The target is a DUF4143 domain-containing protein from Phascolarctobacterium, possibly just one domain of it: VYLLEPFMHPNLKYGVKAPKVYFTDTGLAAYLLRWSNAEILETGAMSSSFLETWTVMEIYKSFSNCGQIPPLGYYRDFNSREVELVLNVDGSIHPLAIRKSSSPVKETKKFDILRLVAEGERALKLGAGGVICFANDLLPIDARNWYIPAGLL

The starting design is a 91-residue minibinder: DSWLLRLLTSTRARRLFAQIQSWLPTLKPAIKGGDDPERVVEDIIDQMRSEGFSKREIKRIMSIIIDFIDDDDDPEIYERLREIVERYVEQ

Structure prediction before any mutation:
Amino acid sequence: VYLLEPFMHPNLKYGVKAPKVYFTDTGLAAYLLRWSNAEILETGAMSSSFLETWTVMEIYKSFSNCGQIPPLGYYRDFNSREVELVLNVDGSIHPLAIRKSSSPVKETKKFDILRLVAEGERALKLGAGGVICFANDLLPIDARNWYIPAGLL
Amino acid sequence: DSWLLRLLTSTRARRLFAQIQSWLPTLKPAIKGGDDPERVVEDIIDQMRSEGFSKREIKRIMSIIIDFIDDDDDPEIYERLREIVERYVEQ
Repeated sequence: VYLLEPFMHPNLKYGVKAPKVYFTDTGLAAYLLRWSNAEILETGAMSSSFLETWTVMEIYKSFSNCGQIPPLGYYRDFNSREVELVLNVDGSIHPLAIRKSSSPVKETKKFDILRLVAEGERALKLGAGGVICFANDLLPIDARNWYIPAGLL
Repeated sequence: DSWLLRLLTSTRARRLFAQIQSWLPTLKPAIKGGDDPERVVEDIIDQMRSEGFSKREIKRIMSIIIDFIDDDDDPEIYERLREIVERYVEQ
């Protein structure tokens, strides 16, 4: 079981404060996904919840394998709008969404609430982010964010 | 550092997004102000080439910029700009 802590900031007053739970019996899941080609991921045979768990754990491992404590959080408001990952590193935050789409254009709009962290005395920078998805290429979505192919994880 | 963190904090990512952010508020006034918008687009593309951006990156960046400023008031100009990007990048 992995507990993903919420990203907290004084300017984000209405965020959910509970940790998000991921069931980390991903050894079998990771084995299946590493042997599965992109076709299985793109056919929708995998639930969005399973893709999210796999993605979060691959990102966790990428930090852990480098000897780093993973700087991971998430943000969810009371209206159930969720930024699946928020990396918090060196005074900057990097929002990430996770989607079963090859071209999830409007998913970065939900990052806009995070701009509030850049205001006031405890300001952080809003850095580059992205949507981890089934795009074929690493390309920008907009002025701050990437399409990030899940296969690059 | 993880590769994802390296991607998100890289000098290349900072330069790419800074260029998109710098051109968004300036290109639309240049078009509306009677400047030569085709030359402005070409100058932006030349600057990206000089900084080492690939053809694919340049096309994607210019597509984002043009889509953002396209307000349908004068669709012929924006169509021409998209055509110029396609031709000029491939030269």

The site has two neighbouring parts. The binder's helix 1 lies against a largely hydrophobic surface that includes target residues I59, F63, V89, H94, I148 and L152. Its helices 2 and 4 meet the target's strands and loops from D137 to W146. All structures and binding outcomes here come from a prediction model, not from experiment. Each trial makes one replacement in the parent sequence, meaning the best design up to that point.

The first trial, A13N in binder helix 2, is expected to hurt badly. Alanine's methyl group rests against the target's W146, whereas with asparagine the model cannot place the binder reliably. The likely explanation is that there is too little room beside the tryptophan ring for the larger amide side chain.

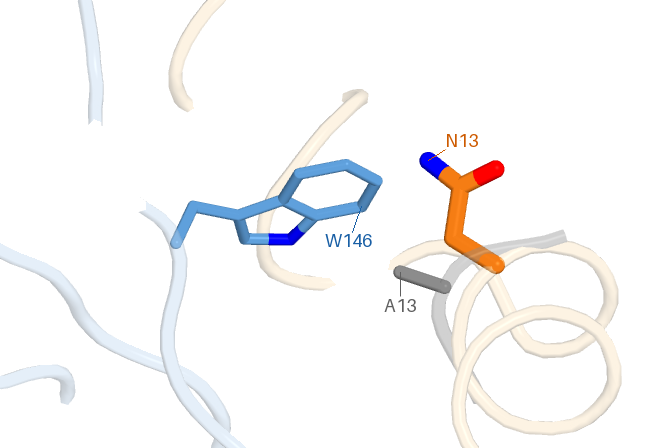
A13N is shown beside target W146, with the old side chain gray, the new one orange and the target's residues blue. Only one of the repeated predictions is pictured each time, with dashes for its possible hydrogen bonds; some don't hold up in repeat predictions, and the text doesn't count them.

The next trial, F68N in helix 4, is expected to give a stronger binder. Neither phenylalanine nor asparagine keeps in touch with the target here, so the contacts do not explain the gain. N68 becomes part of the parent sequence.

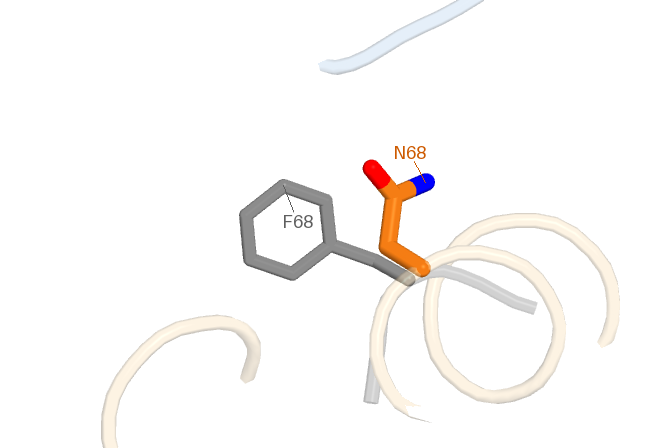
F68N is shown with no target residue close enough to draw.

With L8V in helix 1, the design is far less likely to bind, by the model. Leucine reaches target H94, A128 and G129, while the valine variant has no dependable placement. Valine is also hydrophobic, but it is shorter and branches next to the backbone, which suits a helix less well. It probably cannot fill the space over the target's small alanine and glycine.

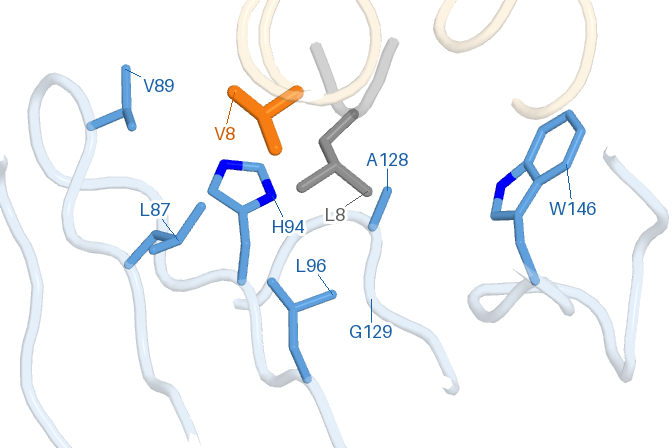
L8V is shown with target L87, V89, H94, L96, A128, G129 and W146.

D67E in helix 4 is expected to help. Neither acid holds a steady contact with the target, although binder I20 now touches target P140. Glutamate keeps the charge and favors helices more than aspartate does, so it may steady helix 4, an indirect effect that the contacts cannot confirm. E67 joins N68 in the parent sequence.

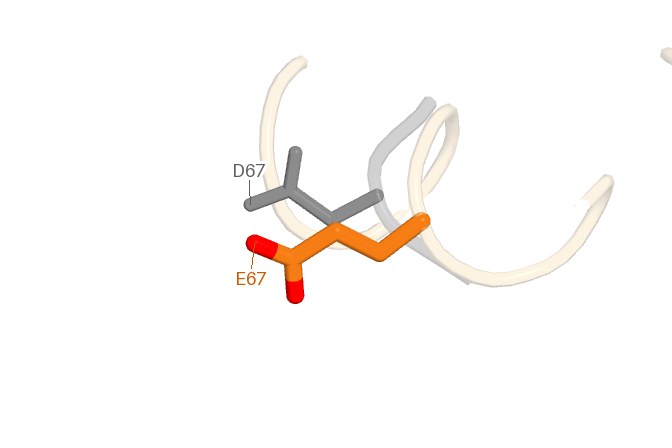
D67E is shown with no target residue near enough to appear.

L7D in helix 1 is expected to make a much weaker binder. Leucine sits against target L138, W146 and I148, and with aspartate the position of the binder becomes uncertain. A charged group pays to give up its surrounding water, and these greasy side chains presumably offer it little in return.

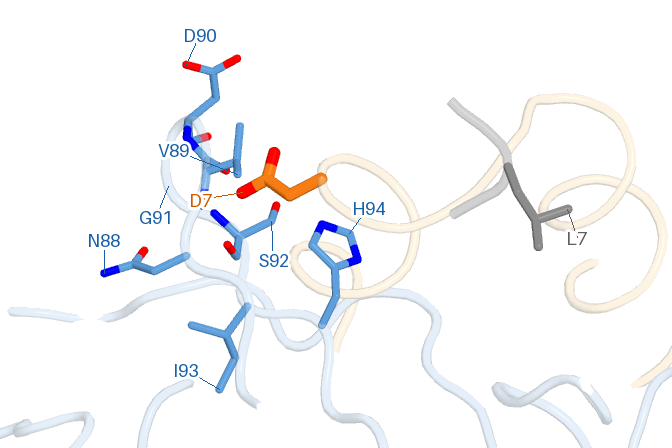
L7D, with the variant laid onto the parent's pose, is shown with target N88, V89, D90, G91, S92, I93 and H94.

Replacing the helix 4 arginine, R60I, is expected to hurt. R60 lies against target P140 and hydrogen-bonds to the backbone of P140 and I141. Isoleucine still touches P140, but its side chain cannot donate hydrogen bonds. Elsewhere, binder L16, I20 and R56 lose their close contact with target W146, P140 and D137 respectively, while binder Q21 settles against A143. The arginine seems to hold this stretch of target in a way that hydrophobic contact alone does not.

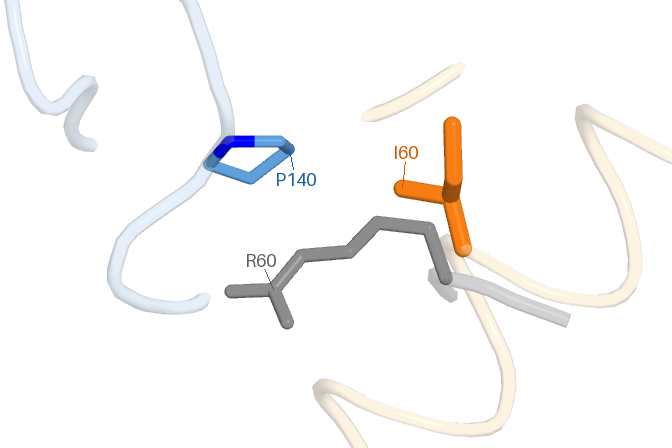
R60I, with the old binder laid onto the new pose, is shown with target P140.

Another trial at position 8, L8D, leaves the design much less likely to bind, by the model. In place of leucine's fit against target H94, A128 and G129, there is no trustworthy arrangement of the complex. Aspartate is shorter than leucine and charged as well. Taken with the valine result, this suggests that the position needs both reach and nonpolar character.

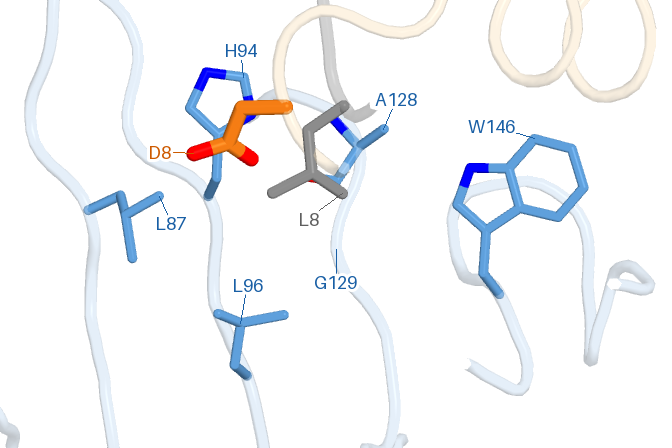
L8D, with the variant laid onto the parent's pose, is shown with target L87, H94, L96, A128, G129 and W146.

L4A in helix 1 is expected to hurt severely. Leucine meets target I59, and once it is trimmed to a methyl group the model no longer docks the binder with confidence. Alanine suits helices well, so the loss more probably reflects an unfilled hydrophobic space. A residue with few visible partners can still matter a great deal.

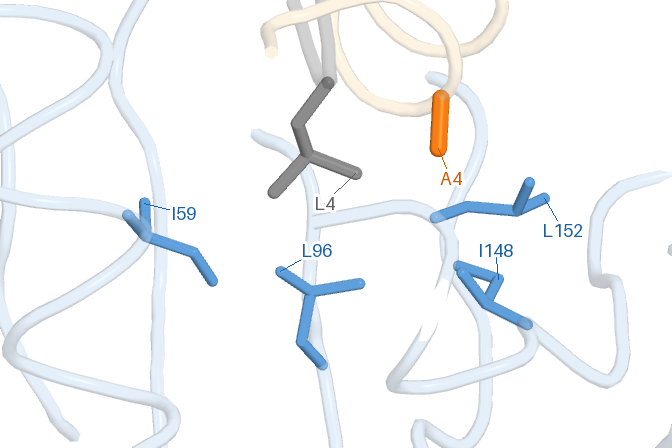
L4A is shown with target I59, L96, I148 and L152.

For F17W in helix 2, the expectation is a far weaker binder. Phenylalanine nestles among target A128, P140, A143, R144, N145 and W146, but the tryptophan variant finds no convincing position. Both residues are aromatic, which points to shape as the problem: the larger double ring probably does not fit where the phenyl ring does.

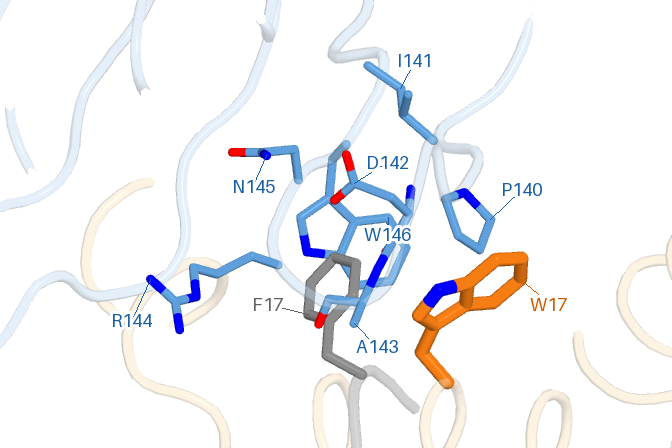
F17W is shown with target P140, I141, D142, A143, R144, N145 and W146.

I64D in helix 4 is expected to hurt greatly. Isoleucine covers target P140, I141 and D142, whereas aspartate leaves them and touches Y147. The helix appears to shift: binder I61 now meets P140 and binder E67 meets target V105, while R60 loses its hold on P140 and R56 its close contact with D137. Plausibly, an acid cannot replace the snug nonpolar fit and is also repelled by D142.

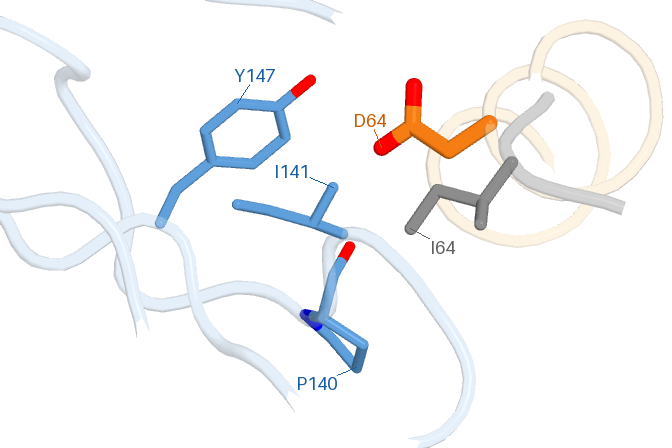
I64D, with the old binder laid onto the new pose, is shown with target P140, I141 and Y147.

The replacement A13W makes binding far less likely, by the model. Where alanine tucks against target W146, tryptophan leaves the complex without a reliable structure. Two aromatic rings can stack favorably, but only if there is space. Since polar asparagine and bulky, largely nonpolar tryptophan both fare poorly, size looks like the common cause.

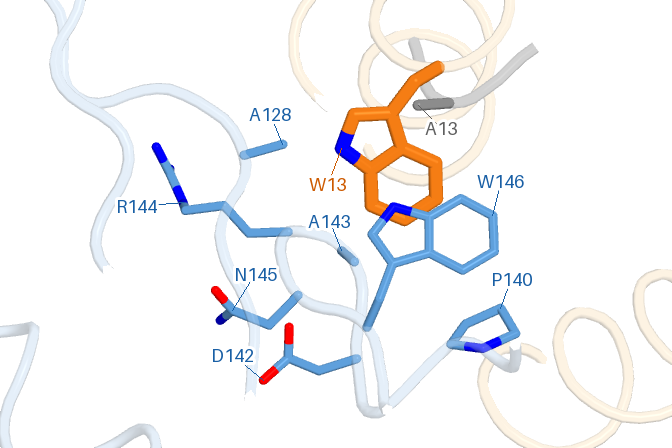
A13W is shown with target A128, P140, D142, A143, R144, N145 and W146.

I64W is expected to yield a much weaker binder. Tryptophan keeps isoleucine's contacts with target I141 and D142, but trades P140 for A143. Binder F17 picks up D142, yet the hydrogen bonds from binder Q21 to the A143 backbone and from R60 to the P140 backbone disappear. The big ring probably pushes its neighbours out of place. Both replacements tried here give up P140 and disturb R60, which suggests that isoleucine's compact fit supports the residues around it.

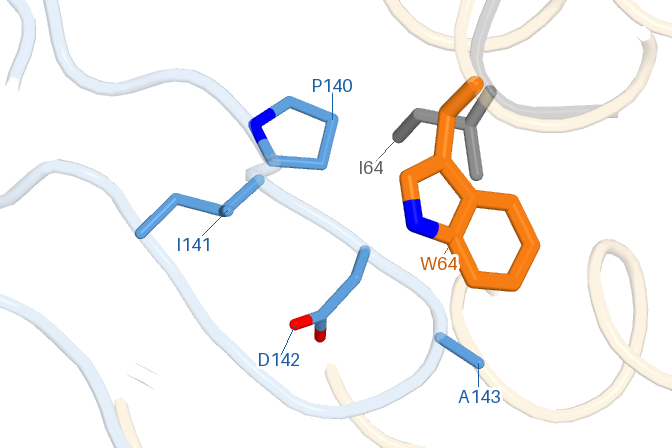
I64W is shown with target P140, I141, D142 and A143.

In the next trial, Q21F in helix 2 is expected to do serious harm. Glutamine hydrogen-bonds to the backbone of target A143, and with phenylalanine the binder's placement is unresolved. The ring cannot form that bond and adds bulk beside the target loop. Either could account for the result.

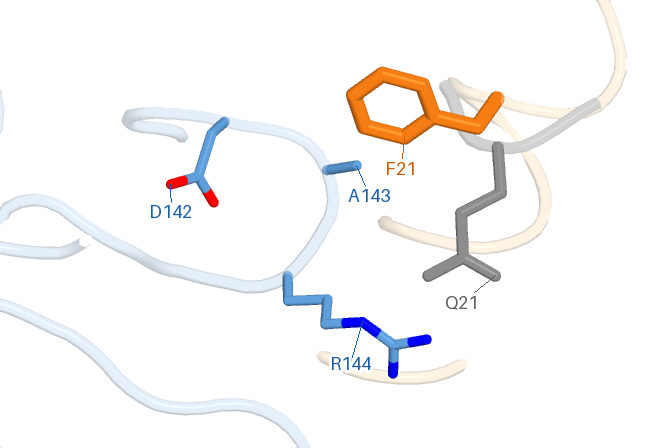
Q21F, with the variant laid onto the parent's pose, is shown with target D142, A143 and R144.

With A13S, the design is more likely to bind, by the model. Serine keeps alanine's contact with target W146 and adds a hydrogen bond to it. Binder L4 and L8 also now reach target L96, and binder E57 meets L139. Serine is only a hydroxyl larger than alanine, so it apparently supplies a polar partner within a space too tight for asparagine or tryptophan. S13 is carried into the parent sequence.

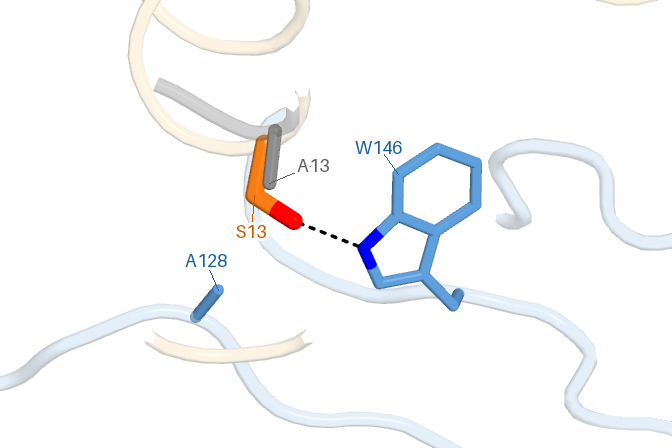
A13S is shown with target A128 and W146.

F17L is expected to weaken binding sharply. Leucine retains phenylalanine's contacts with target P140, A143, R144 and W146, but misses A128 and N145. Binder Q21 comes to rest against A143, while the S13 hydrogen bond to W146 is lost, as are the contacts of L4 and L8 with target L96. With both a smaller and a larger hydrophobic residue faring poorly, the pocket appears closely matched to a phenyl ring.

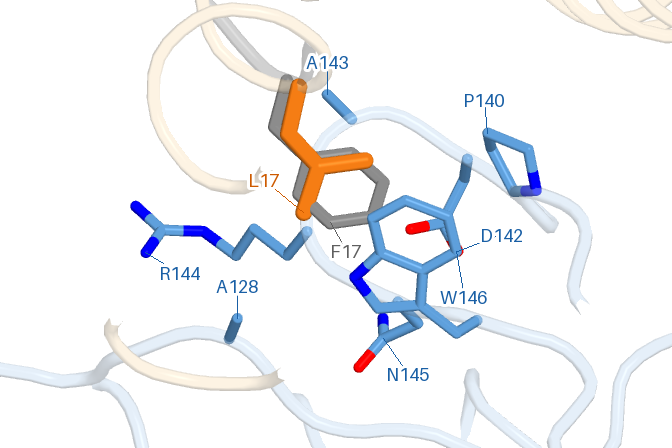
F17L is shown with target A128, P140, D142, A143, R144, N145 and W146.

K32R in helix 2 is expected to make essentially no difference. Neither residue has a lasting contact with the target, and both are long and positively charged, so the interface has little reason to change. The parent sequence keeps K32.

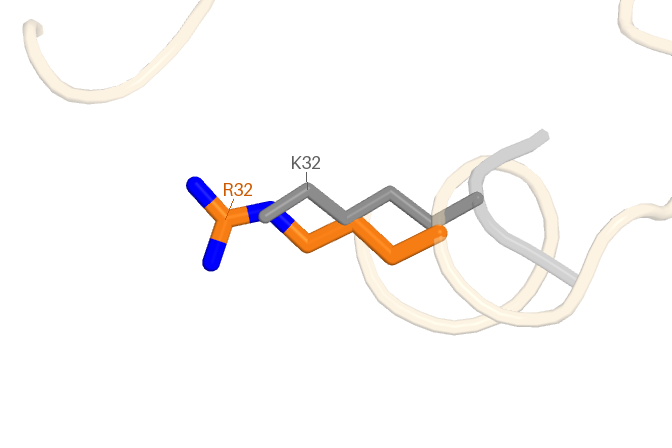
K32R is shown with no target residue within drawing range.

The best design overall carries A13S, D67E and F68N. It is expected to be a much stronger binder than the starting design, and its interface is predicted with confidence. Its sequence is: DSWLLRLLTSTRSRRLFAQIQSWLPTLKPAIKGGDDPERVVEDIIDQMRSEGFSKREIKRIMSIIIENIDDDDDPEIYERLREIVERYVEQ

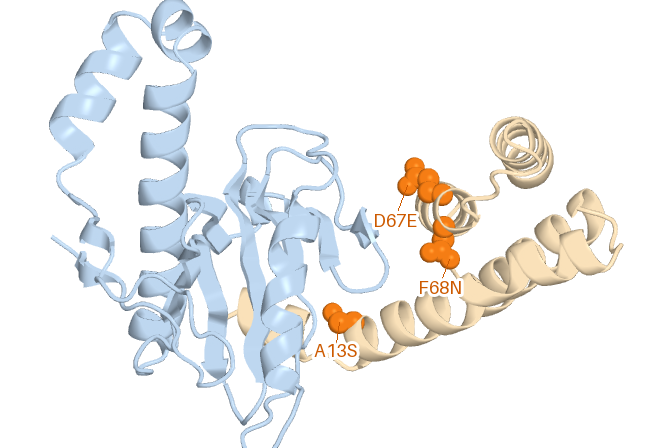
The whole final complex is shown with the target pale blue, the binder pale orange and the side chains that differ from the start as orange spheres.

For this target, the predictions favor a helix 1 with full-sized hydrophobic side chains: binder L4 against target I59, L96 and I148, L7 against L138 and W146, and L8 against H94, L96, A128 and G129. Shortening positions 4 or 8, or putting an acid at 7 or 8, is best avoided. Binder W3 and L5 extend this surface, though no trial tests them.

Around target P140 to W146, the predictions favor exact fit. Binder position 17 prefers phenylalanine to both leucine and tryptophan. Position 13 needs a very small residue, with serine the best of those tried because, it seems, it can also hydrogen-bond to W146. Position 64 prefers compact, nonpolar isoleucine to a charged or bulky residue. The target's backbone here calls for hydrogen-bonding partners, binder Q21 for A143 and R60 for P140 and I141, and hydrophobic substitutes are disfavored at both. Away from direct contact, the model prefers E67 and N68 in helix 4, for reasons the interface leaves open.